# A nanobody against a phage DUF4326 domain

The surface covered by this nanobody combined an exposed loop with neighbouring helices, and was rich in lysine and arginine, with aromatic side chains among them. It belonged to a DUF4326 domain-containing protein from unclassified Caudoviricetes. All structures and outcomes here came from computation, with no affinity measured.

Target sequence: MRIGKVSDAPLAGFVDVRIDRKTIFGNKFPISLTGSRKESCDRYEAWAFSRMRKPKSKYRRRILALRQQYLAGAKLRLLCHCYPKRCHGQTIRKLIMGAS

Starting nanobody: QVQLVESGGGLVQAGGSLRLSCAASGYTGSIDRMGWFRQAPGKEREGVAAMYFGLGFTLYADSVKGRFTISRDKGKNTVYLQMDSLKPEDTATYYCAADDDDPGTDELYQWGQGTQVTVSS

The two are predicted to dock like this:
Amino acid sequence: MRIGKVSDAPLAGFVDVRIDRKTIFGNKFPISLTGSRKESCDRYEAWAFSRMRKPKSKYRRRILALRQQYLAGAKLRLLCHCYPKRCHGQTIRKLIMGAS
Amino acid sequence: QVQLVESGGGLVQAGGSLRLSCAASGYTGSIDRMGWFRQAPGKEREGVAAMYFGLGFTLYADSVKGRFTISRDKGKNTVYLQMDSLKPEDTATYYCAADDDDPGTDELYQWGQGTQVTVSS
């Protein structure tokens, strides 16, 4: 599984998944509010893990749907605006790959 | 869907105060965050203050800490932004924003129409 930019050209054999603010996977903790990229990512991770503990969460259902595709052999590429800098895509990758 | 209506903008002298309010309607019990963003001409929209209901904390941009206060009327889906010690640099269109806990739309935020704040020197 890879992380890339929304502006990147399609990559052969990969399924692109947007994780920017136009989707449910957008980062709710912009740097303008958190003061740093590290704090933005850390707060997103805490929030995302809290959503995974709620059985009826739509966020959880969307992550688990991607996990099923991944386990079935799909090559996923998560697209954000921040790559290669640290971004919330690292959290989403962990969740799809089954991090607990 | 949540719909947001801002009020309270206007023209004020530097050092003055304004209070913005944002009323949410169409609430379904899924609002996770409400907050304020601003955009000055030629600049990107930036976060000003946000209240995260599920996590139970608030965040402020460094440029407004100690001058701006976000608050909530818990009996109503209304947030306020008290803006004190206003500076010309605070001149912008101010937008209320809200997130569902699990947004099902193409966009993360629901936005208000914006209210103009102009701070003269």
């Amino acid at each position: 599984m890879r992380i890339g930019k929304v502006s990147d050209a399609p990559l052969a054999g990969f399924v692109d998944v947007r994780i920017d603010r136009k989707t449910i996977f957008g980062n709710k903790f912009p740097i303008s509010l958190t003061g740093s990229r590290k704090e933005s990512c850390d707060r997103y991770e805490a929030w995302a893990f809290s959503r995974m503990r709620k059985p009826k969460s739509k966020y959880r259902r969307r992550i688990l749907a991607l996990r099923q595709q991944y386990l079935a052999g799909a090559k996923l590429r998560l697209l954000c605006h921040c790559y290669p800098k640290r971004c919330h895509g690292q959290t989403i990758r962990k969740l799809i790959m089954g991090a607990s | 869907q949540v719909q947001l209506v801002e009020s309270g903008g206007g023209l004020v002298q530097a050092g003055g105060s304004l209070r913005l309010s944002c009323a949410a309607s169409g609430y379904t019990g899924s609002i996770d965050r409400m907050g304020w963003f601003r955009q000055a001409p030629g600049k990107e929209r930036e976060g000003v203050a946000a209240m995260y209901f599920g996590l139970g904390f608030t965040l402020y941009a460094d440029s407004v800490k100690g001058r701006f206060t976000i608050s909530r009327d818990k009996g109503k889906n209304t947030v306020y932004l008290q803006m004190d010690s206003l500076k010309p640099e605070d001149t912008a269109t101010y937008y209320c924003a809200a997130d569902d806990d699990d947004p099902g739309t193409d966009e993360l935020y629901q936005w208000g129409q914006g209210t103009q704040v102009t701070v003269s020197s």

Numbering runs sequentially along each chain, without an antibody scheme. Each candidate was compared with its parent, the best design up to that point.

## The CDR2 face and its flanks

The first candidate put leucine in place of Ala50, methionine in place of Leu59, valine in place of Leu108 and glycine in place of Tyr109. Ala50 had grazed target Leu33, and Leu59 had rested on Leu33 and Arg43. Leu108 had lain against target Gly26 and Lys28, its backbone bonded to Arg21, while Tyr109 brushed the same loop. The candidate scored below the parent. It had no reliable pose, so no single edit could be blamed.

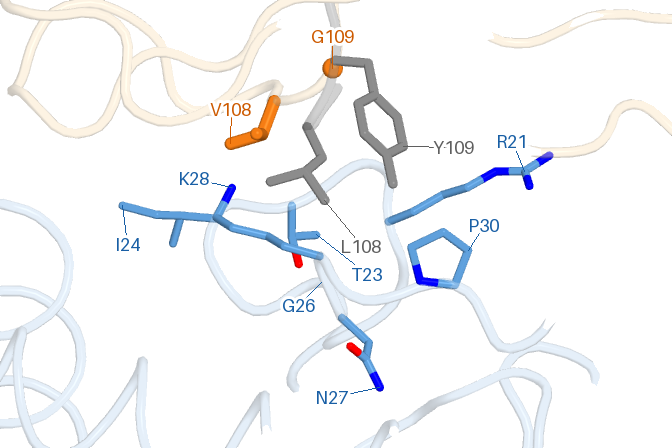
Valine in place of Leu108 and glycine in place of Tyr109 near target Arg21 and Lys28, with old side chains gray, new ones orange and target residues blue. In every panel, a dashed line is a polar contact in that particular model; a bond that most other predictions lack is treated as absent in the text.

Next came glutamate in place of Asp32 and phenylalanine in place of Tyr52. Asp32 had formed a salt bridge with target Lys28 and a hydrogen bond with Trp47; Tyr52 had bonded to the Lys28 backbone and leaned on Phe29. Predicted binding was far weaker. The placement became uncertain, perhaps because both anchors on Lys28 were disturbed.

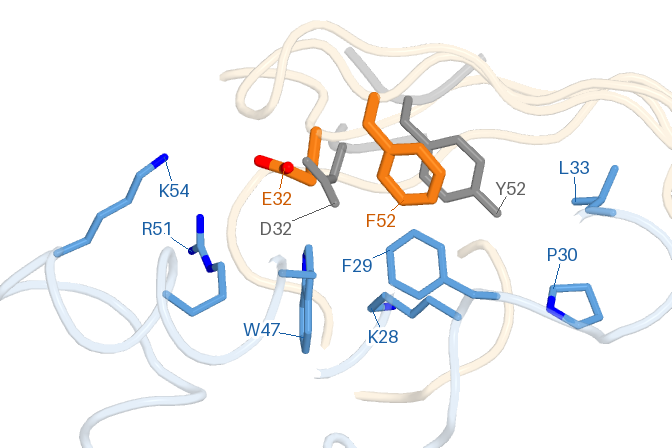
Glutamate in place of Asp32 and phenylalanine in place of Tyr52, with target Lys28, Phe29 and Trp47.

The third candidate had serine in place of both Asp32 and Asp102. The latter had sat against target Ser57 and Lys58, hydrogen bonding to the backbone of Lys58 and Tyr59. By the model, it was less likely to bind. No dependable pose emerged; giving up two negative charges against a basic surface was a plausible cause.

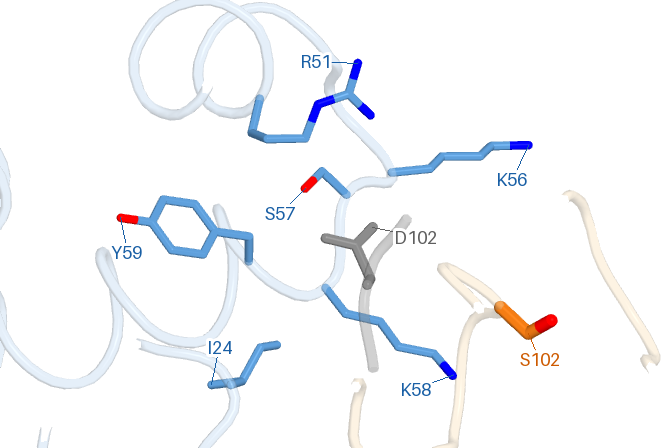
Serine in place of Asp102, laid onto the parent's pose near target Ser57, Lys58 and Tyr59.

Alanine in place of Tyr52, the ring on target Phe29, was paired with serine in place of Asp106, whose backbone had bonded to target Thr23. The pair was expected to reduce affinity. The complex was poorly defined, though alanine would presumably have left Phe29 less covered.

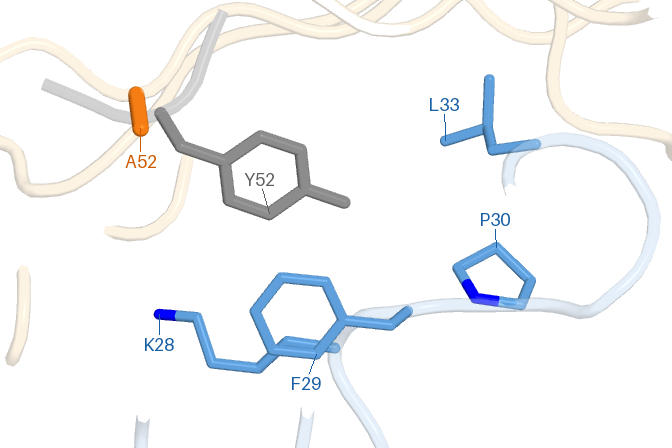
Alanine in place of Tyr52, laid onto the parent's pose beside target Lys28 and Phe29.

Phenylalanine in place of Tyr52 was then tried alone, removing only the hydroxyl from the residue bonded to target Lys28. It scored below the parent. With no settled pose, the result suggested that this parent relied on that hydrogen bond.

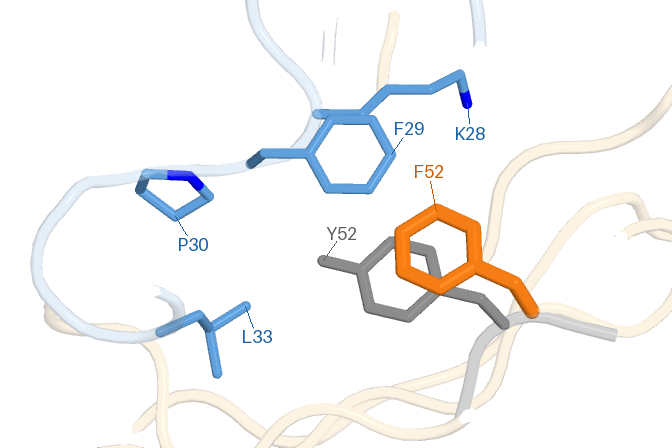
Phenylalanine in place of Tyr52, near target Lys28, Phe29 and Pro30.

The sixth candidate combined tryptophan in place of Tyr52, methionine in place of Phe57, asparagine in place of Asp99 and serine in place of Asp106. Phe57 had nestled against target Phe29 and Arg43, and Asp99 had paired with Lys28. It was much less likely to bind, by the model. No trustworthy arrangement was found, and the effects of altered packing and lost charge could not be separated.

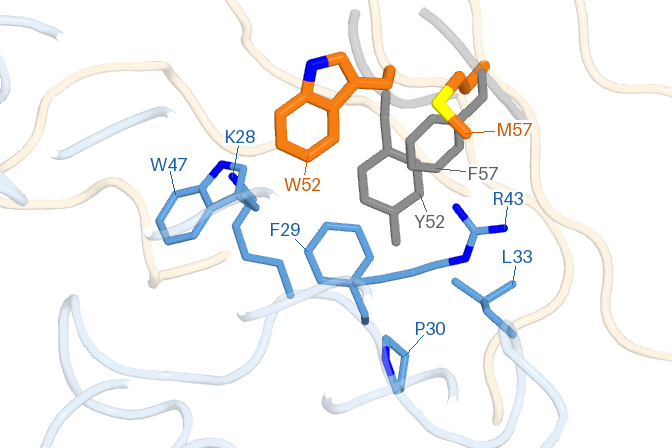
Tryptophan in place of Tyr52 and methionine in place of Phe57, laid onto the parent's pose by target Phe29, Arg43 and Trp47.

## CDR3 and the basic rim

Another candidate carried tyrosine in place of Phe57, serine in place of Asp101, and phenylalanine in place of both Leu108 and Tyr109. Asp101 had made a salt bridge with target Arg51; the others had faced Phe29, Arg43 and the Lys28 loop. It was predicted to bind more weakly. Its pose was unresolved, leaving the loss of that acid as one possible reason among several.

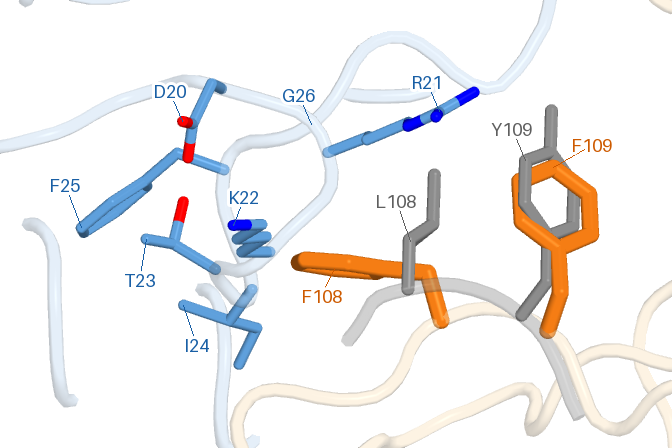
Phenylalanine in place of Leu108 and Tyr109, beside the target stretch from Asp20 to Gly26.

Glutamate in place of Asp32, the partner of target Lys28 and Trp47, returned alongside aspartate in place of Pro103, which had touched target Ile24. This scored about level with the parent. Glu32 kept the Trp47 hydrogen bond but lost the salt bridge, and Asp103 still met Ile24. Binder Asp101 gained a backbone hydrogen bond to Arg51, while Asp102 slipped off Ser57 and Lys58. Gains and losses apparently cancelled.

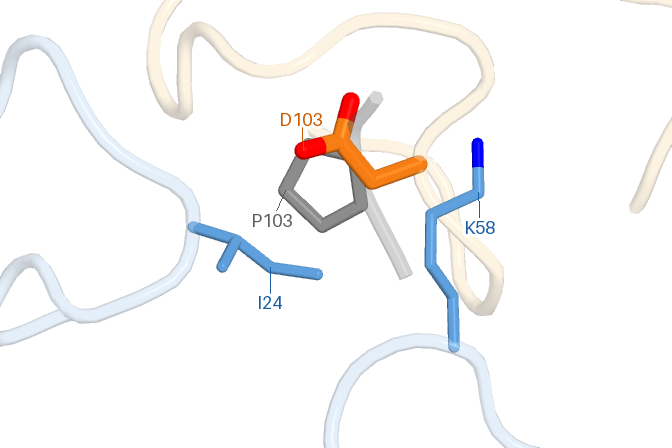
Aspartate in place of Pro103, with target Ile24 and Lys58.

The ninth candidate's only edit was glutamine in place of Asp102, which had bonded to the backbone of target Lys58 and Tyr59. It scored far below the parent. The model could not place it securely; in the parent's pose, a short, charged acceptor probably suited those backbone groups better than a longer amide.

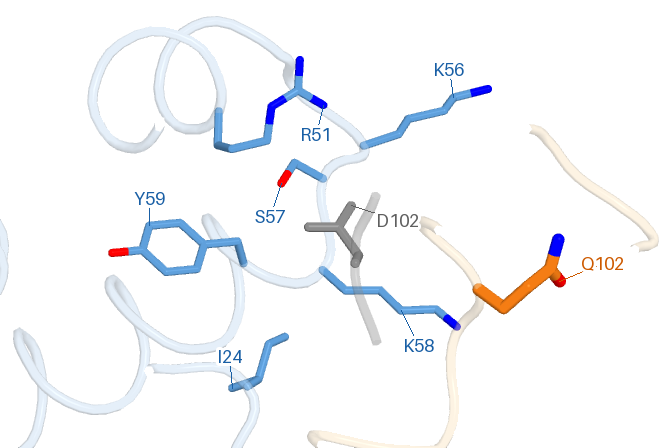
Glutamine in place of Asp102, laid onto the parent's pose near target Ser57, Lys58 and Tyr59.

Lysine in place of Arg33 came with glutamate in place of Leu108. Both old residues had pressed against target Lys28, and Arg33 had also bonded to its backbone. The edits were expected to reduce affinity sharply. No clear pose remained, possibly because a charged side chain was ill suited to the leucine's nonpolar packing.

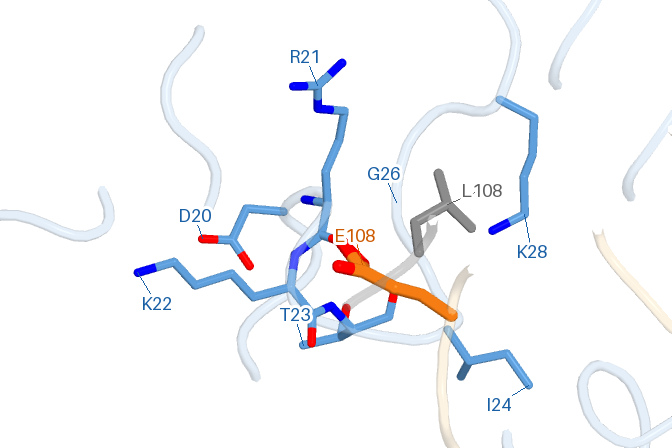
Glutamate in place of Leu108, near target Arg21, Gly26 and Lys28.

## The aromatic patch and adjoining helices

Phenylalanine in place of Tyr52, at target Lys28 and Phe29, was next joined by isoleucine in place of Leu55, which had lain on target Phe29 and Trp47. The candidate was predicted to bind far more weakly. Its position was indeterminate; the differently branched side chain may have compounded the missing hydroxyl.

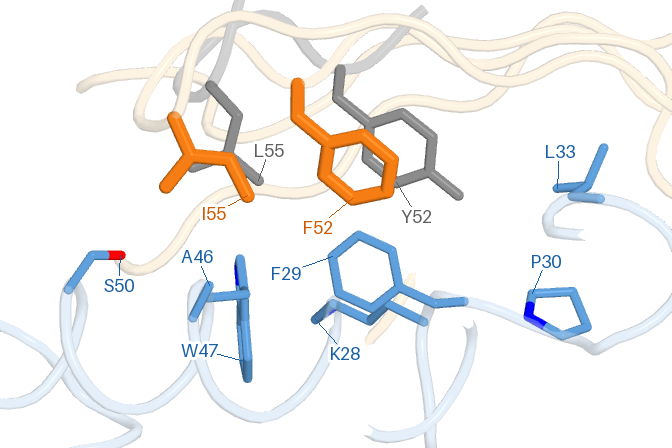
Phenylalanine in place of Tyr52 and isoleucine in place of Leu55, with target Phe29, Ala46 and Trp47.

The twelfth candidate had phenylalanine in place of Leu55, on that same patch, and histidine in place of Leu59, which had contacted target Leu33 and Arg43. It scored far below the parent. There was no credible pose to inspect, but rigid rings may have fitted poorly where the leucines had sat.

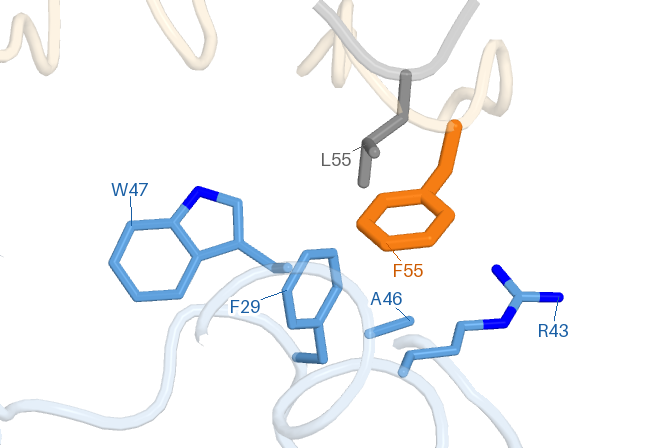
Phenylalanine in place of Leu55, near target Phe29, Arg43, Ala46 and Trp47.

Phenylalanine in place of Tyr52 and isoleucine in place of Leu55 then appeared with tryptophan in place of Phe57 and glutamate in place of Gly104. The three CDR2 residues had surrounded target Phe29, whereas Gly104 had made no lasting contact. This candidate was predicted to bind far more tightly and became the parent.

The pose shifted. Phe52 lay against target Lys28, Phe29 and Trp47, Ile55 moved to Ala46 and Ser50, and Trp57 spanned Phe29, Arg43 and Ala46. Glu104 formed a salt bridge with target Arg61, while binder Asp32 traded its Lys28 bridge for contact with Arg51. Since the edits at 52 and 55 had fared badly as a pair, the reversal depended on Trp57, Glu104 or both. Broader packing and a new charge pair probably supported an arrangement that no longer needed the tyrosine hydroxyl.

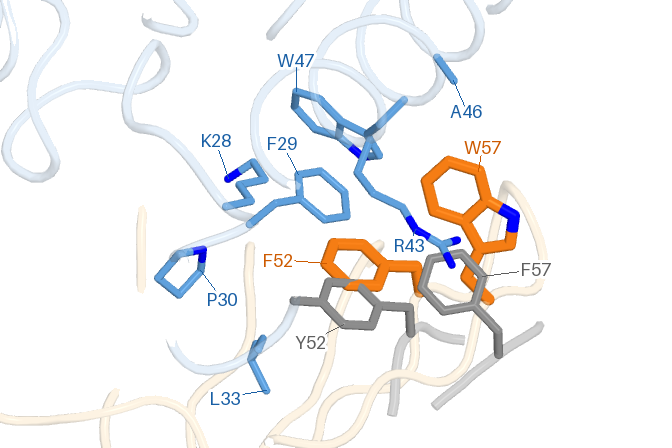
Phenylalanine in place of Tyr52 and tryptophan in place of Phe57, with target Phe29, Arg43, Ala46 and Trp47.

## Around the target's Lys58 and Lys28

On this parent, glutamine in place of Asp102 was combined with aspartate in place of Pro103. Asp102 now only skimmed target Lys58; Pro103 touched Lys56 and Arg61, bonding to the latter through its backbone. The candidate was more likely to bind, by the model, and both edits were carried forward. Gln102 rested on Lys56, and Asp103 kept the Arg61 bond while adding a salt bridge to Lys58. Binder Arg33 also ceased to sit close to the like charge of target Lys28. The shifted pose had apparently freed position 102 from its earlier role, so the acid could move one residue along.

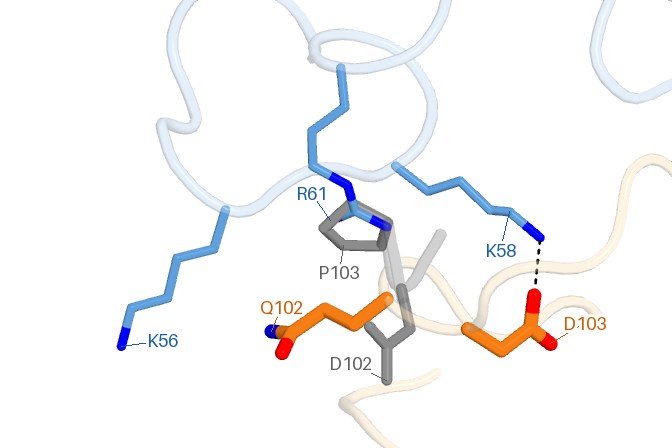
Glutamine in place of Asp102 and aspartate in place of Pro103 near target Lys56, Lys58 and Arg61, with the old binder laid onto the new pose.

Phenylalanine in place of Arg33 followed, at a position by then only brushing target Leu33. The edit was expected to enhance affinity and was kept. Phe33 made no steady contact, but binder Asp99 gained packing on Lys28 and a salt bridge to Lys58, and Ile55 settled against Ala46. The benefit seemed indirect, perhaps from removing a positive charge near a basic surface.

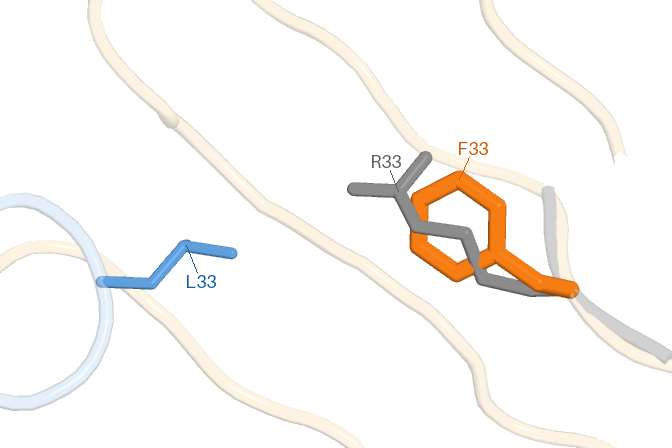
Phenylalanine in place of Arg33, with target Leu33.

Glutamine in place of Tyr109 changed a ring that lay against target Lys28. The candidate scored below the parent, and the tyrosine stayed. Gln109 hardly reached Lys28. Despite small gains elsewhere, the binder lost the Asp99 bridge to Lys58, Phe52's contact with Trp47 and Ile55's with Ala46. The ring had probably braced the lysine and its surroundings.

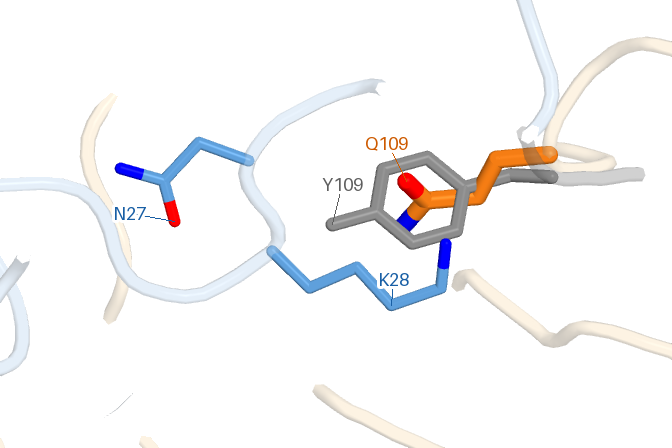
Glutamine in place of Tyr109, beside target Asn27 and Lys28.

## What the target wants

The best design was the fifteenth candidate, which scored far above the start and had a confidently modelled interface. It carried Phe33, Phe52, Ile55, Trp57, Gln102, Asp103 and Glu104.

Final nanobody: QVQLVESGGGLVQAGGSLRLSCAASGYTGSIDFMGWFRQAPGKEREGVAAMFFGIGWTLYADSVKGRFTISRDKGKNTVYLQMDSLKPEDTATYYCAADDDQDETDELYQWGQGTQVTVSS

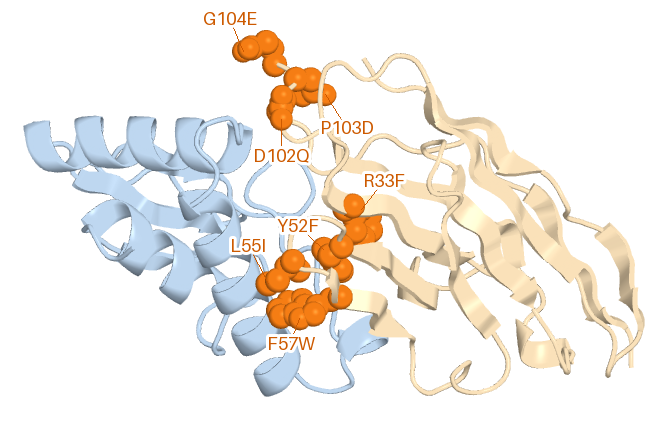
The final complex, with the target pale blue, the binder pale orange and side chains differing from the start as orange spheres.

The predictions favored a hydrophobic CDR2, with aromatics at 52 and 57 and aliphatic residues at 55 and 59, covering target Phe29, Arg43, Ala46 and Trp47. They also favored acids around it: binder Asp32 and Asp101 for Arg51, Asp99 for Lys28 and Lys58, Asp103 for Lys58, Glu104 for Arg61 and Asp106 for Arg62. Leu108 and Tyr109 supplied packing on the Lys28 loop.

The predictions argued against keeping arginine at 33 in the final pose, exchanging the ring at 109 for glutamine, or removing acids without compensation. Preferences at 52, 55 and 102 depended on context: edits that scored poorly on the starting design belonged to the best one once their neighbours and the pose had changed.